Substitutions in a minibinder against a thioesterase

The target is 4-hydroxybenzoyl-CoA thioesterase from Sporocytophaga.

Target sequence: MGIVWHGNYLKFFEDGRDAFGKEFDLDFVELYSSQGYLTPLVTANCDYKRPLRLQEKAIVETTFVPTEAAKIIFDYKIYRDTPQGRELLTTGKTIQVFLKDGELSITNPDCYQQWKEKWLYKKG

Starting binder sequence: QLYLVASKYSVFLPVEATRLPGGSLRIELLFDFVPPPDGDDEDEEEFYRRRYRELEREYRRRQ

Computed backbone of the complex, before any changes:
Amino acid sequence: MGIVWHGNYLKFFEDGRDAFGKEFDLDFVELYSSQGYLTPLVTANCDYKRPLRLQEKAIVETTFVPTEAAKIIFDYKIYRDTPQGRELLTTGKTIQVFLKDGELSITNPDCYQQWKEKWLYKKG
Amino acid sequence: QLYLVASKYSVFLPVEATRLPGGSLRIELLFDFVPPPDGDDEDEEEFYRRRYRELEREYRRRQ
């Protein structure tokens, strides 16, 4: 019996964030190259409810959590994907902050605020 | 260790991108966790490409 080692789940969260960025145009490379912001993780939590076994299929769900704070917050769920449906295996959360010139930014970078306006806010 | 090796051998693809009520955004990835074949198999890359194509076919059936 083979089990996916749970230390890999943070990498799966990272894959989720990368795919999120590509789908919804949240480009961390552009943020750094054009505006000088790094976005380090300051929190990474994982709750391992049930193991995933080798050769099982999984869904990694990555959900952006809106906030007015200068933070990037994602919630994660990992499900076993079976013909009978999805079984929740793992939940998680990551929080990133913005650094520029080694200093924590307490206000939203302009590019992040513009991204929120484009993708999250509806015109009334 | 076997589970450490298997963690290096997964394929995945995006299967859903959603705007949620209340304005949030979600993406879902489908992962398939497959250890490599045993032995000195230089076809390891082809093995994982085949598994990716199988995963993609399963995704298309869900459409």
């Amino acid at each position: 019996m083979g089990i996916v080692w749970h230390g890999n789940y943070l990498k799966f969260f990272e894959d989720g964030r990368d795919a999120f960025g590509k789908e919804f145009d949240l480009d961390f490379v552009e943020l750094y190259s054009s505006q000088g912001y790094l976005t380090p993780l300051v929190t990474a939590n994982c709750d391992y409810k049930r193991p995933l076994r080798l050769q099982e299929k999984a869904i990694v769900e990555t959900t952006f959590v809106p906030t007015e704070a200068a933070k990037i917050i994602f919630d994660y769920k990992i499900y076993r994907d079976t013909p009978q449906g999805r079984e929740l295996l793992t939940t998680g959360k990551t929080i990133q902050v913005f650094l520029k010139d080694g200093e924590l930014s307490i206000t939203n970078p302009d590019c992040y605020q513009q991204w929120k306006e484009k993708w999250l806010y509806k015109k009334g | 260790q076997l589970y450490l090796v298997a963690s290096k051998y997964s394929v995945f693809l995006p299967v859903e991108a959603t705007r949620l009520p209340g304005g949030s955004l979600r993406i879902e990835l489908l992962f398939d966790f497959v250890p490599p074949p045993d032995g000195d198999d230089e076809d390891e890359e082809e093995f994982y490409r085949r598994r990716y194509r199988e995963l993609e076919r399963e995704y298309r059936r869900r459409q």

All structures and outcomes below are computed predictions, and none has been measured in an experiment.

In round 1, the binder bearing K8R+I27V+L29H is predicted to stick to the target far worse than the starting design. Beforehand, Ile27 and Leu29 in the binder's second strand cover target Asp15, Ala19, Phe20 and Glu23, while binder loop residue Lys8 has no lasting contact. The variant cannot be placed reliably on the target, so contacts do not explain the loss. The starting design stays.

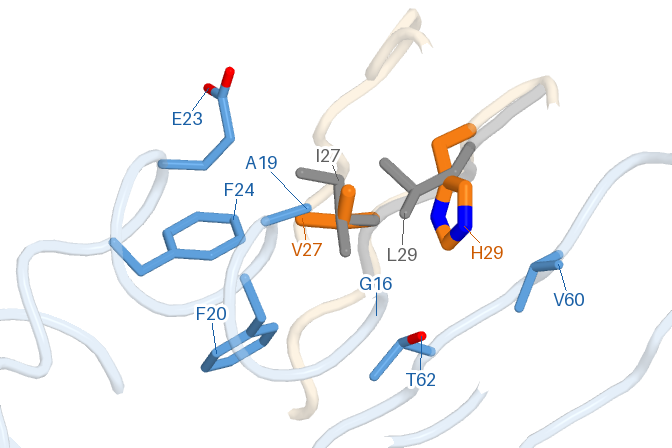
I27V and L29H near target Ala19, Phe20 and Val60, with old side chains gray, new ones orange and target residues blue. Dashes in these pictures mark polar contacts in a single prediction; the discussion ignores those that don't recur across predictions.

In the E28R+P35T variant of round 2, the binder's modelled hold on the target is stronger. Glu28, on the second strand, forms a salt bridge with target Arg86 but sits near the negative Glu61. Arg28 reverses this, pairing with Glu61 despite the nearby Arg86, and adds a hydrogen bond to target Tyr79. Binder loop position 35 only grazes the target either way, so the arginine is the likelier cause, though it is not isolated. Both substitutions are carried forward.

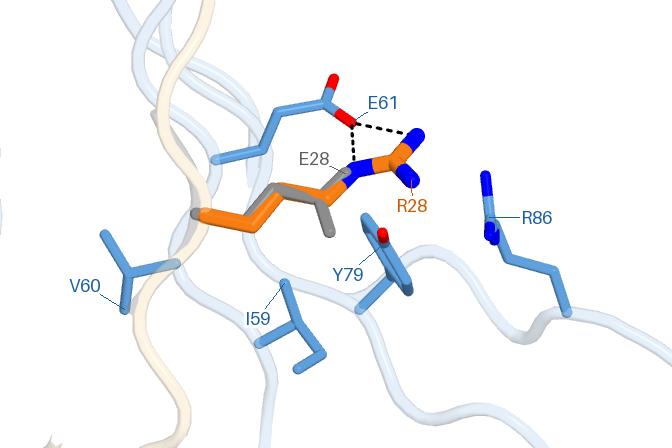
E28R among target Ile59, Glu61, Tyr79 and Arg86.

Against the target, the V5P+L29H form of round 3 is predicted to perform worse than the best design so far. His29 keeps the backbone hydrogen bond to target Val60 but gives up leucine's contact with target Ala19, and binder Phe31 loses side-chain contacts too. A polar ring may fit poorly against that small nonpolar residue, although Pro5, which now brushes target Asp15, could also distort its loop. Neither is kept.

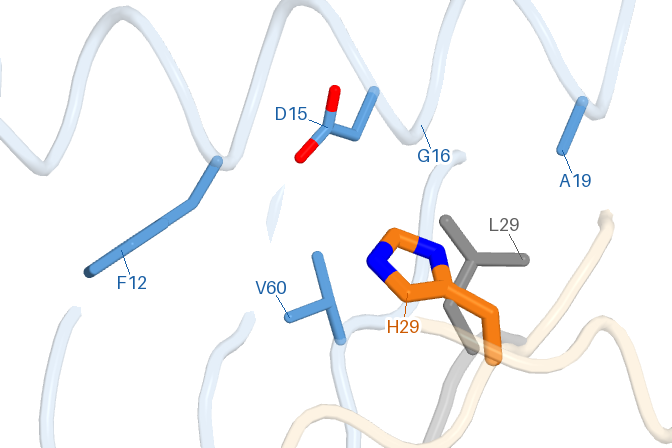
L29H beside target Asp15, Ala19 and Val60.

If K8R+Y9P+I27V is engineered into the binder, as in round 4, the target is expected to find it a tighter partner. Tyr9 has no steady contact, whereas Pro9 rests against target Asn8 and Phe12. Val27 keeps target Ala19 and Phe20 and adds Glu23 and Phe24, while position 8 stays peripheral. The new loop contact and a snugger strand may both help. All three are carried forward, and the recurrence of K8R and I27V casts suspicion on L29H in round 1.

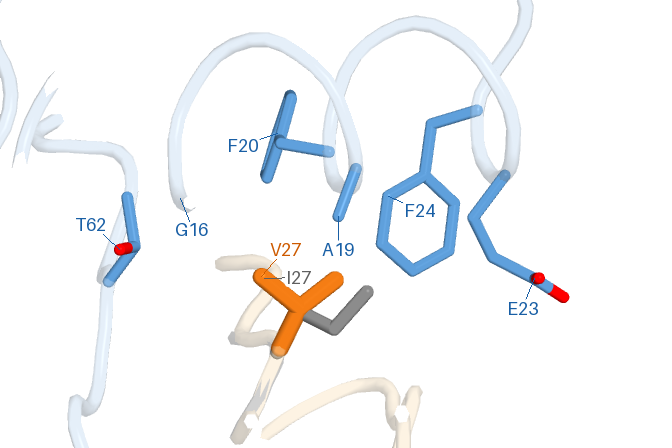
I27V facing target Ala19, Phe20, Glu23 and Phe24.

Round 5 considers R28L+D32E. Relative to the best design so far, predicted affinity is greatly lowered. Leu28 still lies against target Ile59 and Glu61 but cannot make the salt bridge to Glu61 or the hydrogen bond to Tyr79. Further along the strand, Glu32 touches target Lys57 as Asp32 does. The lost polar bonds are a plausible cause, though D32E may contribute.

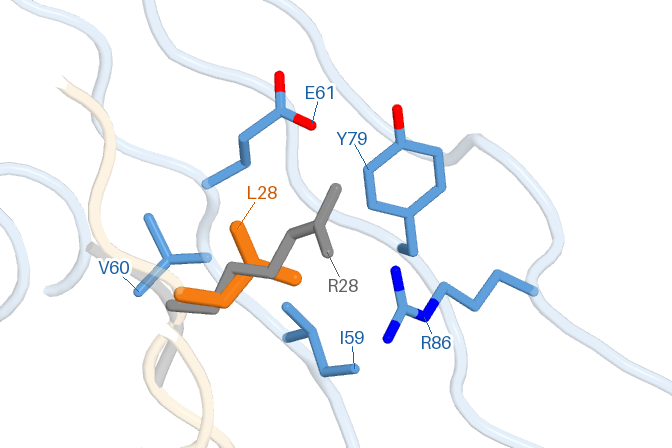
R28L with target Ile59, Glu61 and Tyr79.

In round 6, computed binding strength for R19L+L29F+F31N is far lower than for the best design so far. No dependable complex emerges, so only the old contacts offer clues. Leu19, on the first strand, cannot reproduce arginine's hydrogen bond to the backbone of target Trp119. Phe29 may crowd target Ala19, and Asn31 lacks the ring that meets target Phe12, Asp15 and Val60.

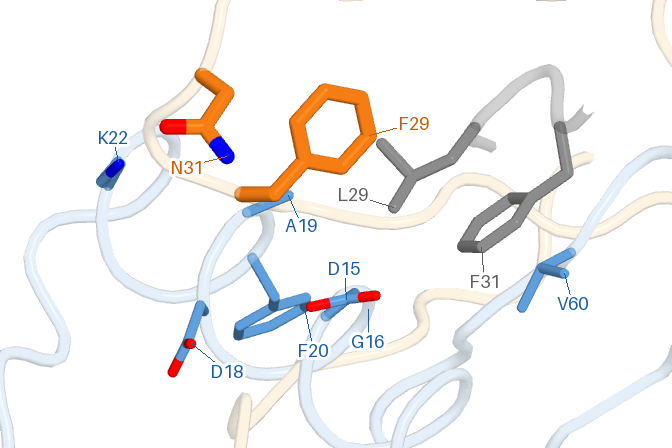
F31N and L29F laid onto the earlier design's pose, near target Asp15, Ala19 and Val60.

The binder bearing F31Y+D32H, in round 7, is predicted to stick about as well as the best design so far. Tyr31 retains the phenylalanine's contacts and adds a hydrogen bond to target Asp15. His32 stays against target Lys57 and bonds to the backbone of Gln55, while binder Pro9 loses target Phe12. The new hydrogen bonds may do little more than replace bonds to water. The pair is not adopted.

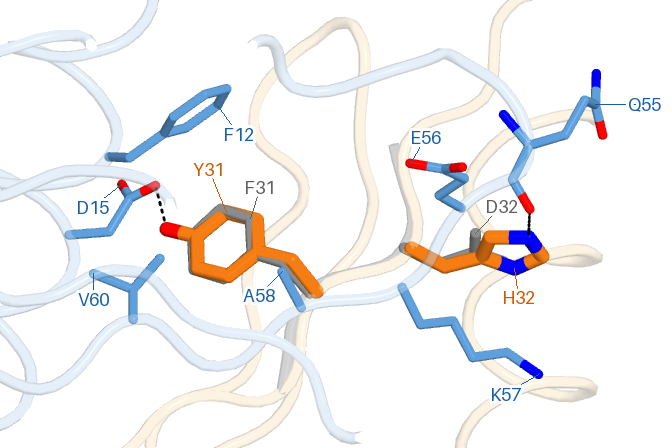
F31Y and D32H among target Phe12, Asp15, Gln55 and Lys57.

In the S24L+L29V variant of round 8, the modelled hold is much weaker. Ser24, early in the second strand, hydrogen-bonds to the backbone of target Phe64 and touches Pro66; Leu24 trades both for contact with Thr63. Val29 keeps its backbone pairing but no longer reaches target Asp15 or Ala19. Either the missing hydroxyl or the shorter side chain could account for the drop.

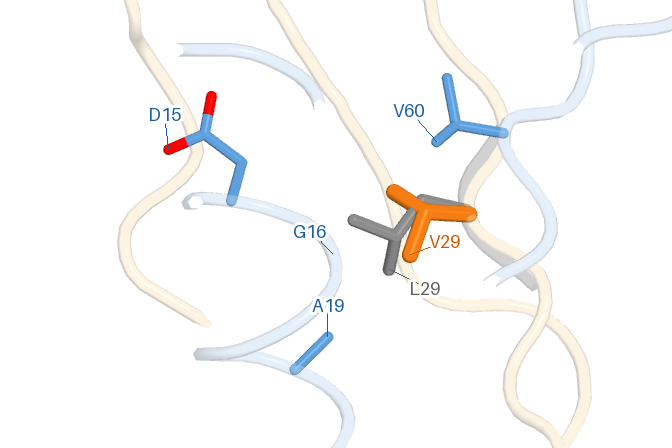
L29V near target Asp15, Gly16, Ala19 and Val60.

The R19M+R28I+F33M form of round 9 is predicted to perform far worse than the best design so far. Met19 and Ile28 only skim the target, losing the arginines' bonds to Trp119, Glu61 and Tyr79, and binder Ser24 also loses its grip. Met33, late in the second strand, keeps most of phenylalanine's contacts, including target Val4, Phe12, Leu52 and Leu54. This points toward the lost polar bonds without clearing the methionine.

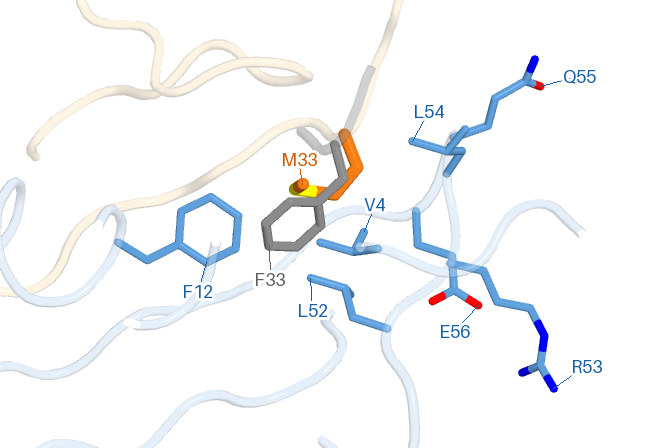
F33M among target Val4, Phe12, Leu52 and Leu54.

With S24R+F31Y+F33Q engineered in for round 10, the target is expected to find the binder a much looser partner. Gln33 abandons the hydrophobic cluster around Phe33 and touches only target Gln55, Arg24 lacks serine's hydrogen bond, and the binder shifts on the target. Since Tyr31 is tolerated in round 7, the other two substitutions are the likelier causes.

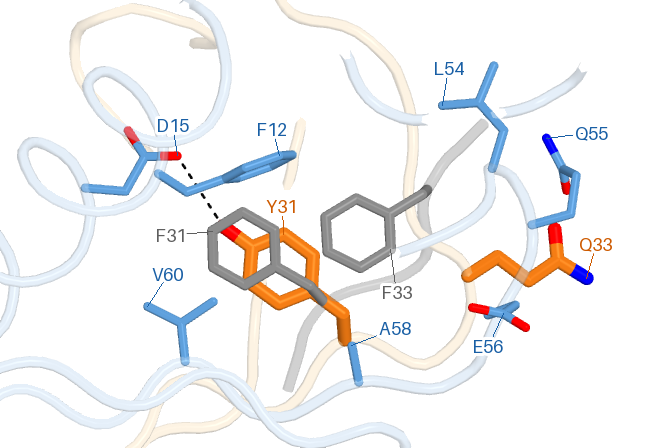
F31Y and F33Q with target Phe12, Asp15, Leu54 and Gln55.

Round 11 takes up D32E+F33L. Predicted affinity falls far below that of the best design so far. Leu33 still meets target Val4, Phe12 and Leu54 but loses Leu52, Ala58 and the backbone bond to Glu56. Binder Pro9 and Phe12 lose their contacts too. Leucine may be too small to fill the site, although Glu32, still against target Lys57, is shared with round 5 and may carry its own cost.

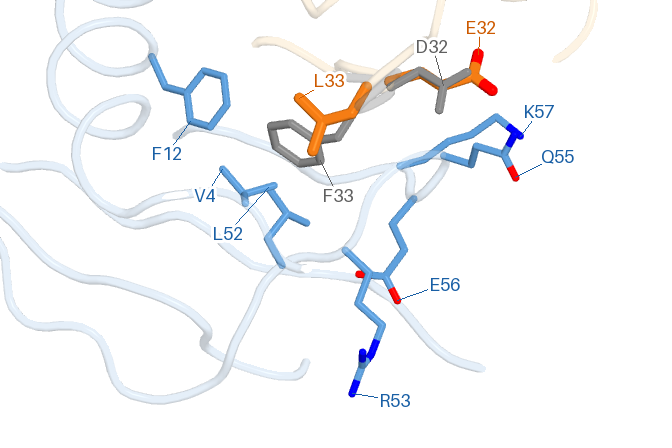
F33L and D32E near target Val4, Phe12, Leu52 and Lys57.

Computed binding strength for S7I+R19E, in round 12, is far lower than for the best design so far. Binder loop residue Ser7 only brushes target Lys11, while Arg19 bonds to the backbone of target Trp119. Glutamate cannot donate such a hydrogen bond, but the variant's placement is too uncertain to confirm this explanation.

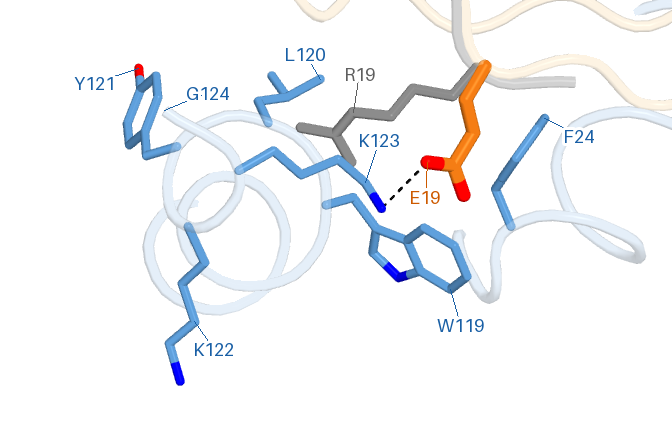
R19E beside target Phe24, Trp119 and Leu120.

In round 13, the binder bearing L20M+L25S+F33L is predicted to stick far worse than the best design so far. Leu25, on the second strand, nestles among target Phe20, Phe24, Trp115, Trp119 and Leu120; the small, polar Ser25 reaches only the phenylalanines. Leu33 again covers less than Phe33, and binder position 20 contributes little contact either way. Underfilling both hydrophobic sites probably explains the loss.

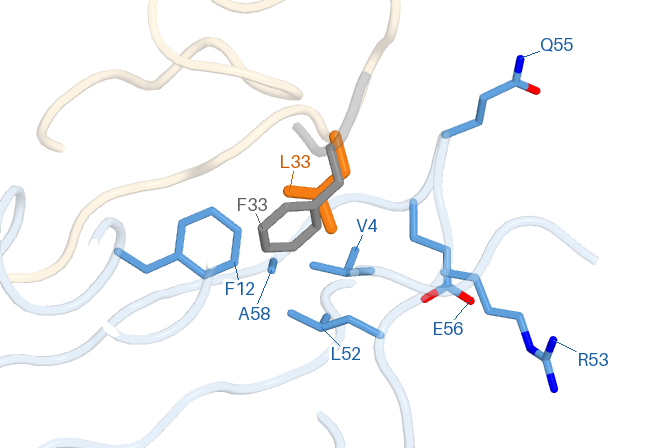
F33L with target Val4, Phe12, Leu52 and Ala58.

In the F12D+L20V variant of round 14, the modelled hold is much weaker. On the first strand, binder Phe12 lies against target Asp15, while Leu20 just grazes target Thr63. Asp12 would bring one negative charge up to another, so repulsion is plausible, though there is no trustworthy structure to show it.

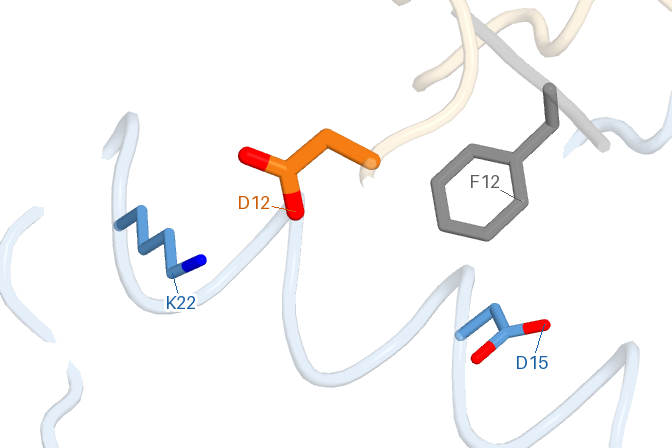
F12D laid onto the earlier design's pose, beside target Asp15 and Lys22.

The R8E+F12A+F33E form of round 15 is predicted to perform far worse than the best design so far. It has no well-defined binding position. Judging from the old contacts, Glu33 would put a charge into the target's hydrophobic cluster, Ala12 removes the ring against target Asp15, and Glu8 reverses a peripheral charge near target Lys11. Their effects cannot be separated.

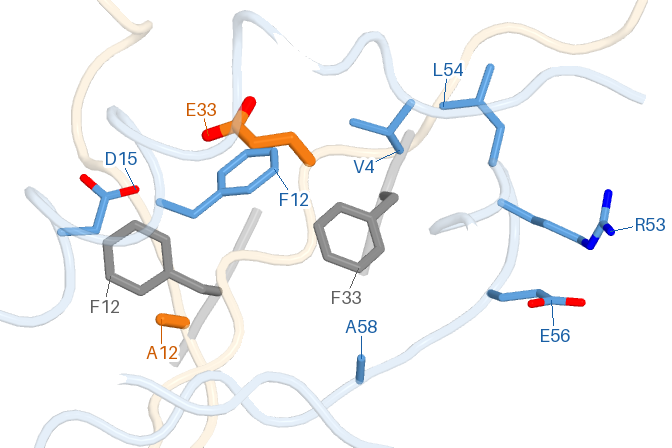
F33E and F12A laid onto the earlier design's pose, near target Val4, Phe12, Asp15 and Leu54.

If F12H+R19W+R26W is introduced, as in round 16, the target is expected to find the binder a far looser partner. The replaced residues contact target Asp15, Trp119 and Glu61, respectively. Two bulky tryptophans on the binder's strands may be hard to accommodate, but without a reliable model of the complex the cause remains open.

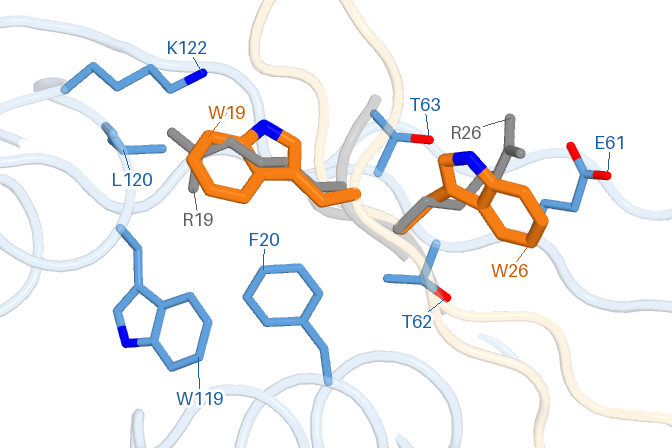
R26W and R19W near target Glu61, Thr63 and Trp119.

Round 17 considers D32E+F33R. Relative to the best design so far, predicted affinity is lowered. Glu32 gains a salt bridge with target Lys57, but Arg33 retains only target Leu54 and loses the backbone bonds to Gln55 and Glu56. Binder Phe31 picks up target Leu52 and Ala58, which may cushion the loss. The contacts do not fully explain why arginine costs less than the leucine of round 11.

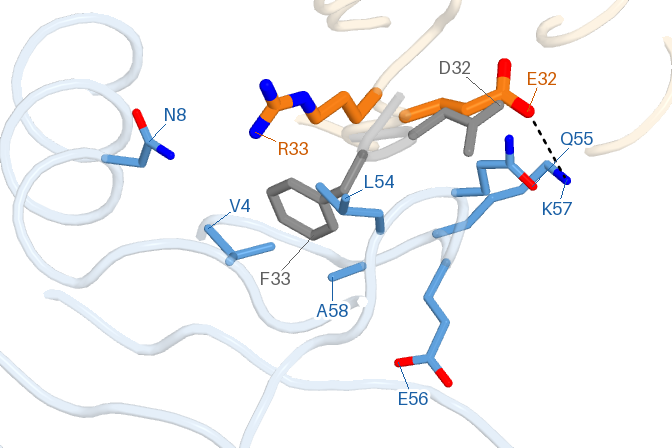
F33R and D32E among target Leu54, Gln55, Glu56 and Lys57.

In round 18, computed binding strength for A17H+L25K+F31Y is far lower than for the best design so far. Each new side chain gains a hydrogen bond: first-strand His17 to target Glu23, Lys25 to the backbone of target Trp119, and Tyr31 to target Asp15. However, Lys25 loses target Trp115, and binder Arg19 loses its own bond to Trp119. Placing a charge in the hydrophobic pocket probably outweighs the gains.

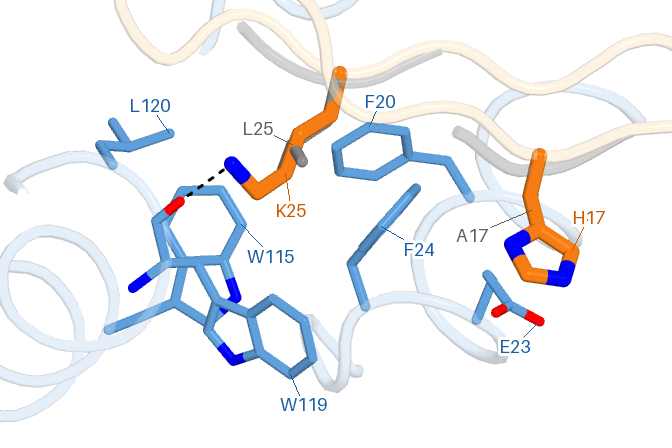
L25K and A17H with target Phe20, Glu23, Phe24, Trp115 and Trp119.

The best design overall is that of round 4, carrying K8R+Y9P+I27V+E28R+P35T. It is predicted to bind far better than the start, and its interface is modelled with confidence.

Final binder sequence: QLYLVASRPSVFLPVEATRLPGGSLRVRLLFDFVTPPDGDDEDEEEFYRRRYRELEREYRRRQ

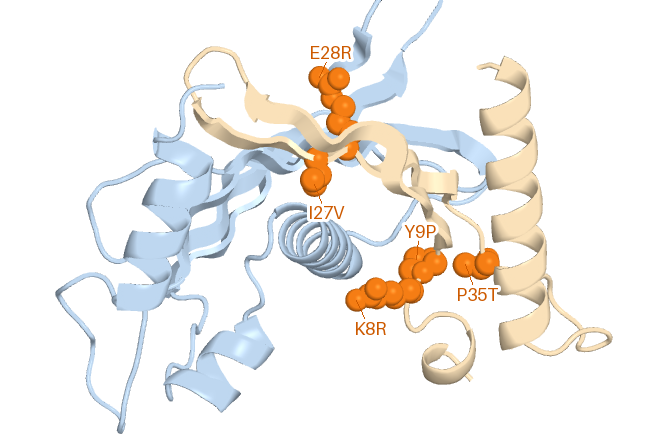
The whole final complex, with the target pale blue, the binder pale orange and side chains that differ from the start as orange spheres.

The predictions favor a binder whose second strand pairs, backbone to backbone, with the target from Gln55 to Phe64 and presents a row of hydrophobic side chains. Binder Leu25 fills the aromatic pocket around target Phe20 and Trp119, while binder Phe33 covers target Val4, Phe12, Leu52 and Leu54. Between them, the favored residues are valine or isoleucine at 27, leucine at 29, and phenylalanine or tyrosine at 31.

Around this core, the predictions favor binder Arg28 facing target Glu61 and Tyr79, binder Arg19 and Ser24 bonding to the target's backbone, and binder Pro9 and Phe12 against the target helix that carries Asn8 and Asp15. They disfavor smaller, polar or charged replacements at binder positions 25, 29 and 33, aliphatic residues at 28, and acids at 12 and 19. Extra hydrogen bonds do not appear to repay lost hydrophobic fit. Because every round combines substitutions, these preferences for single positions remain inferences.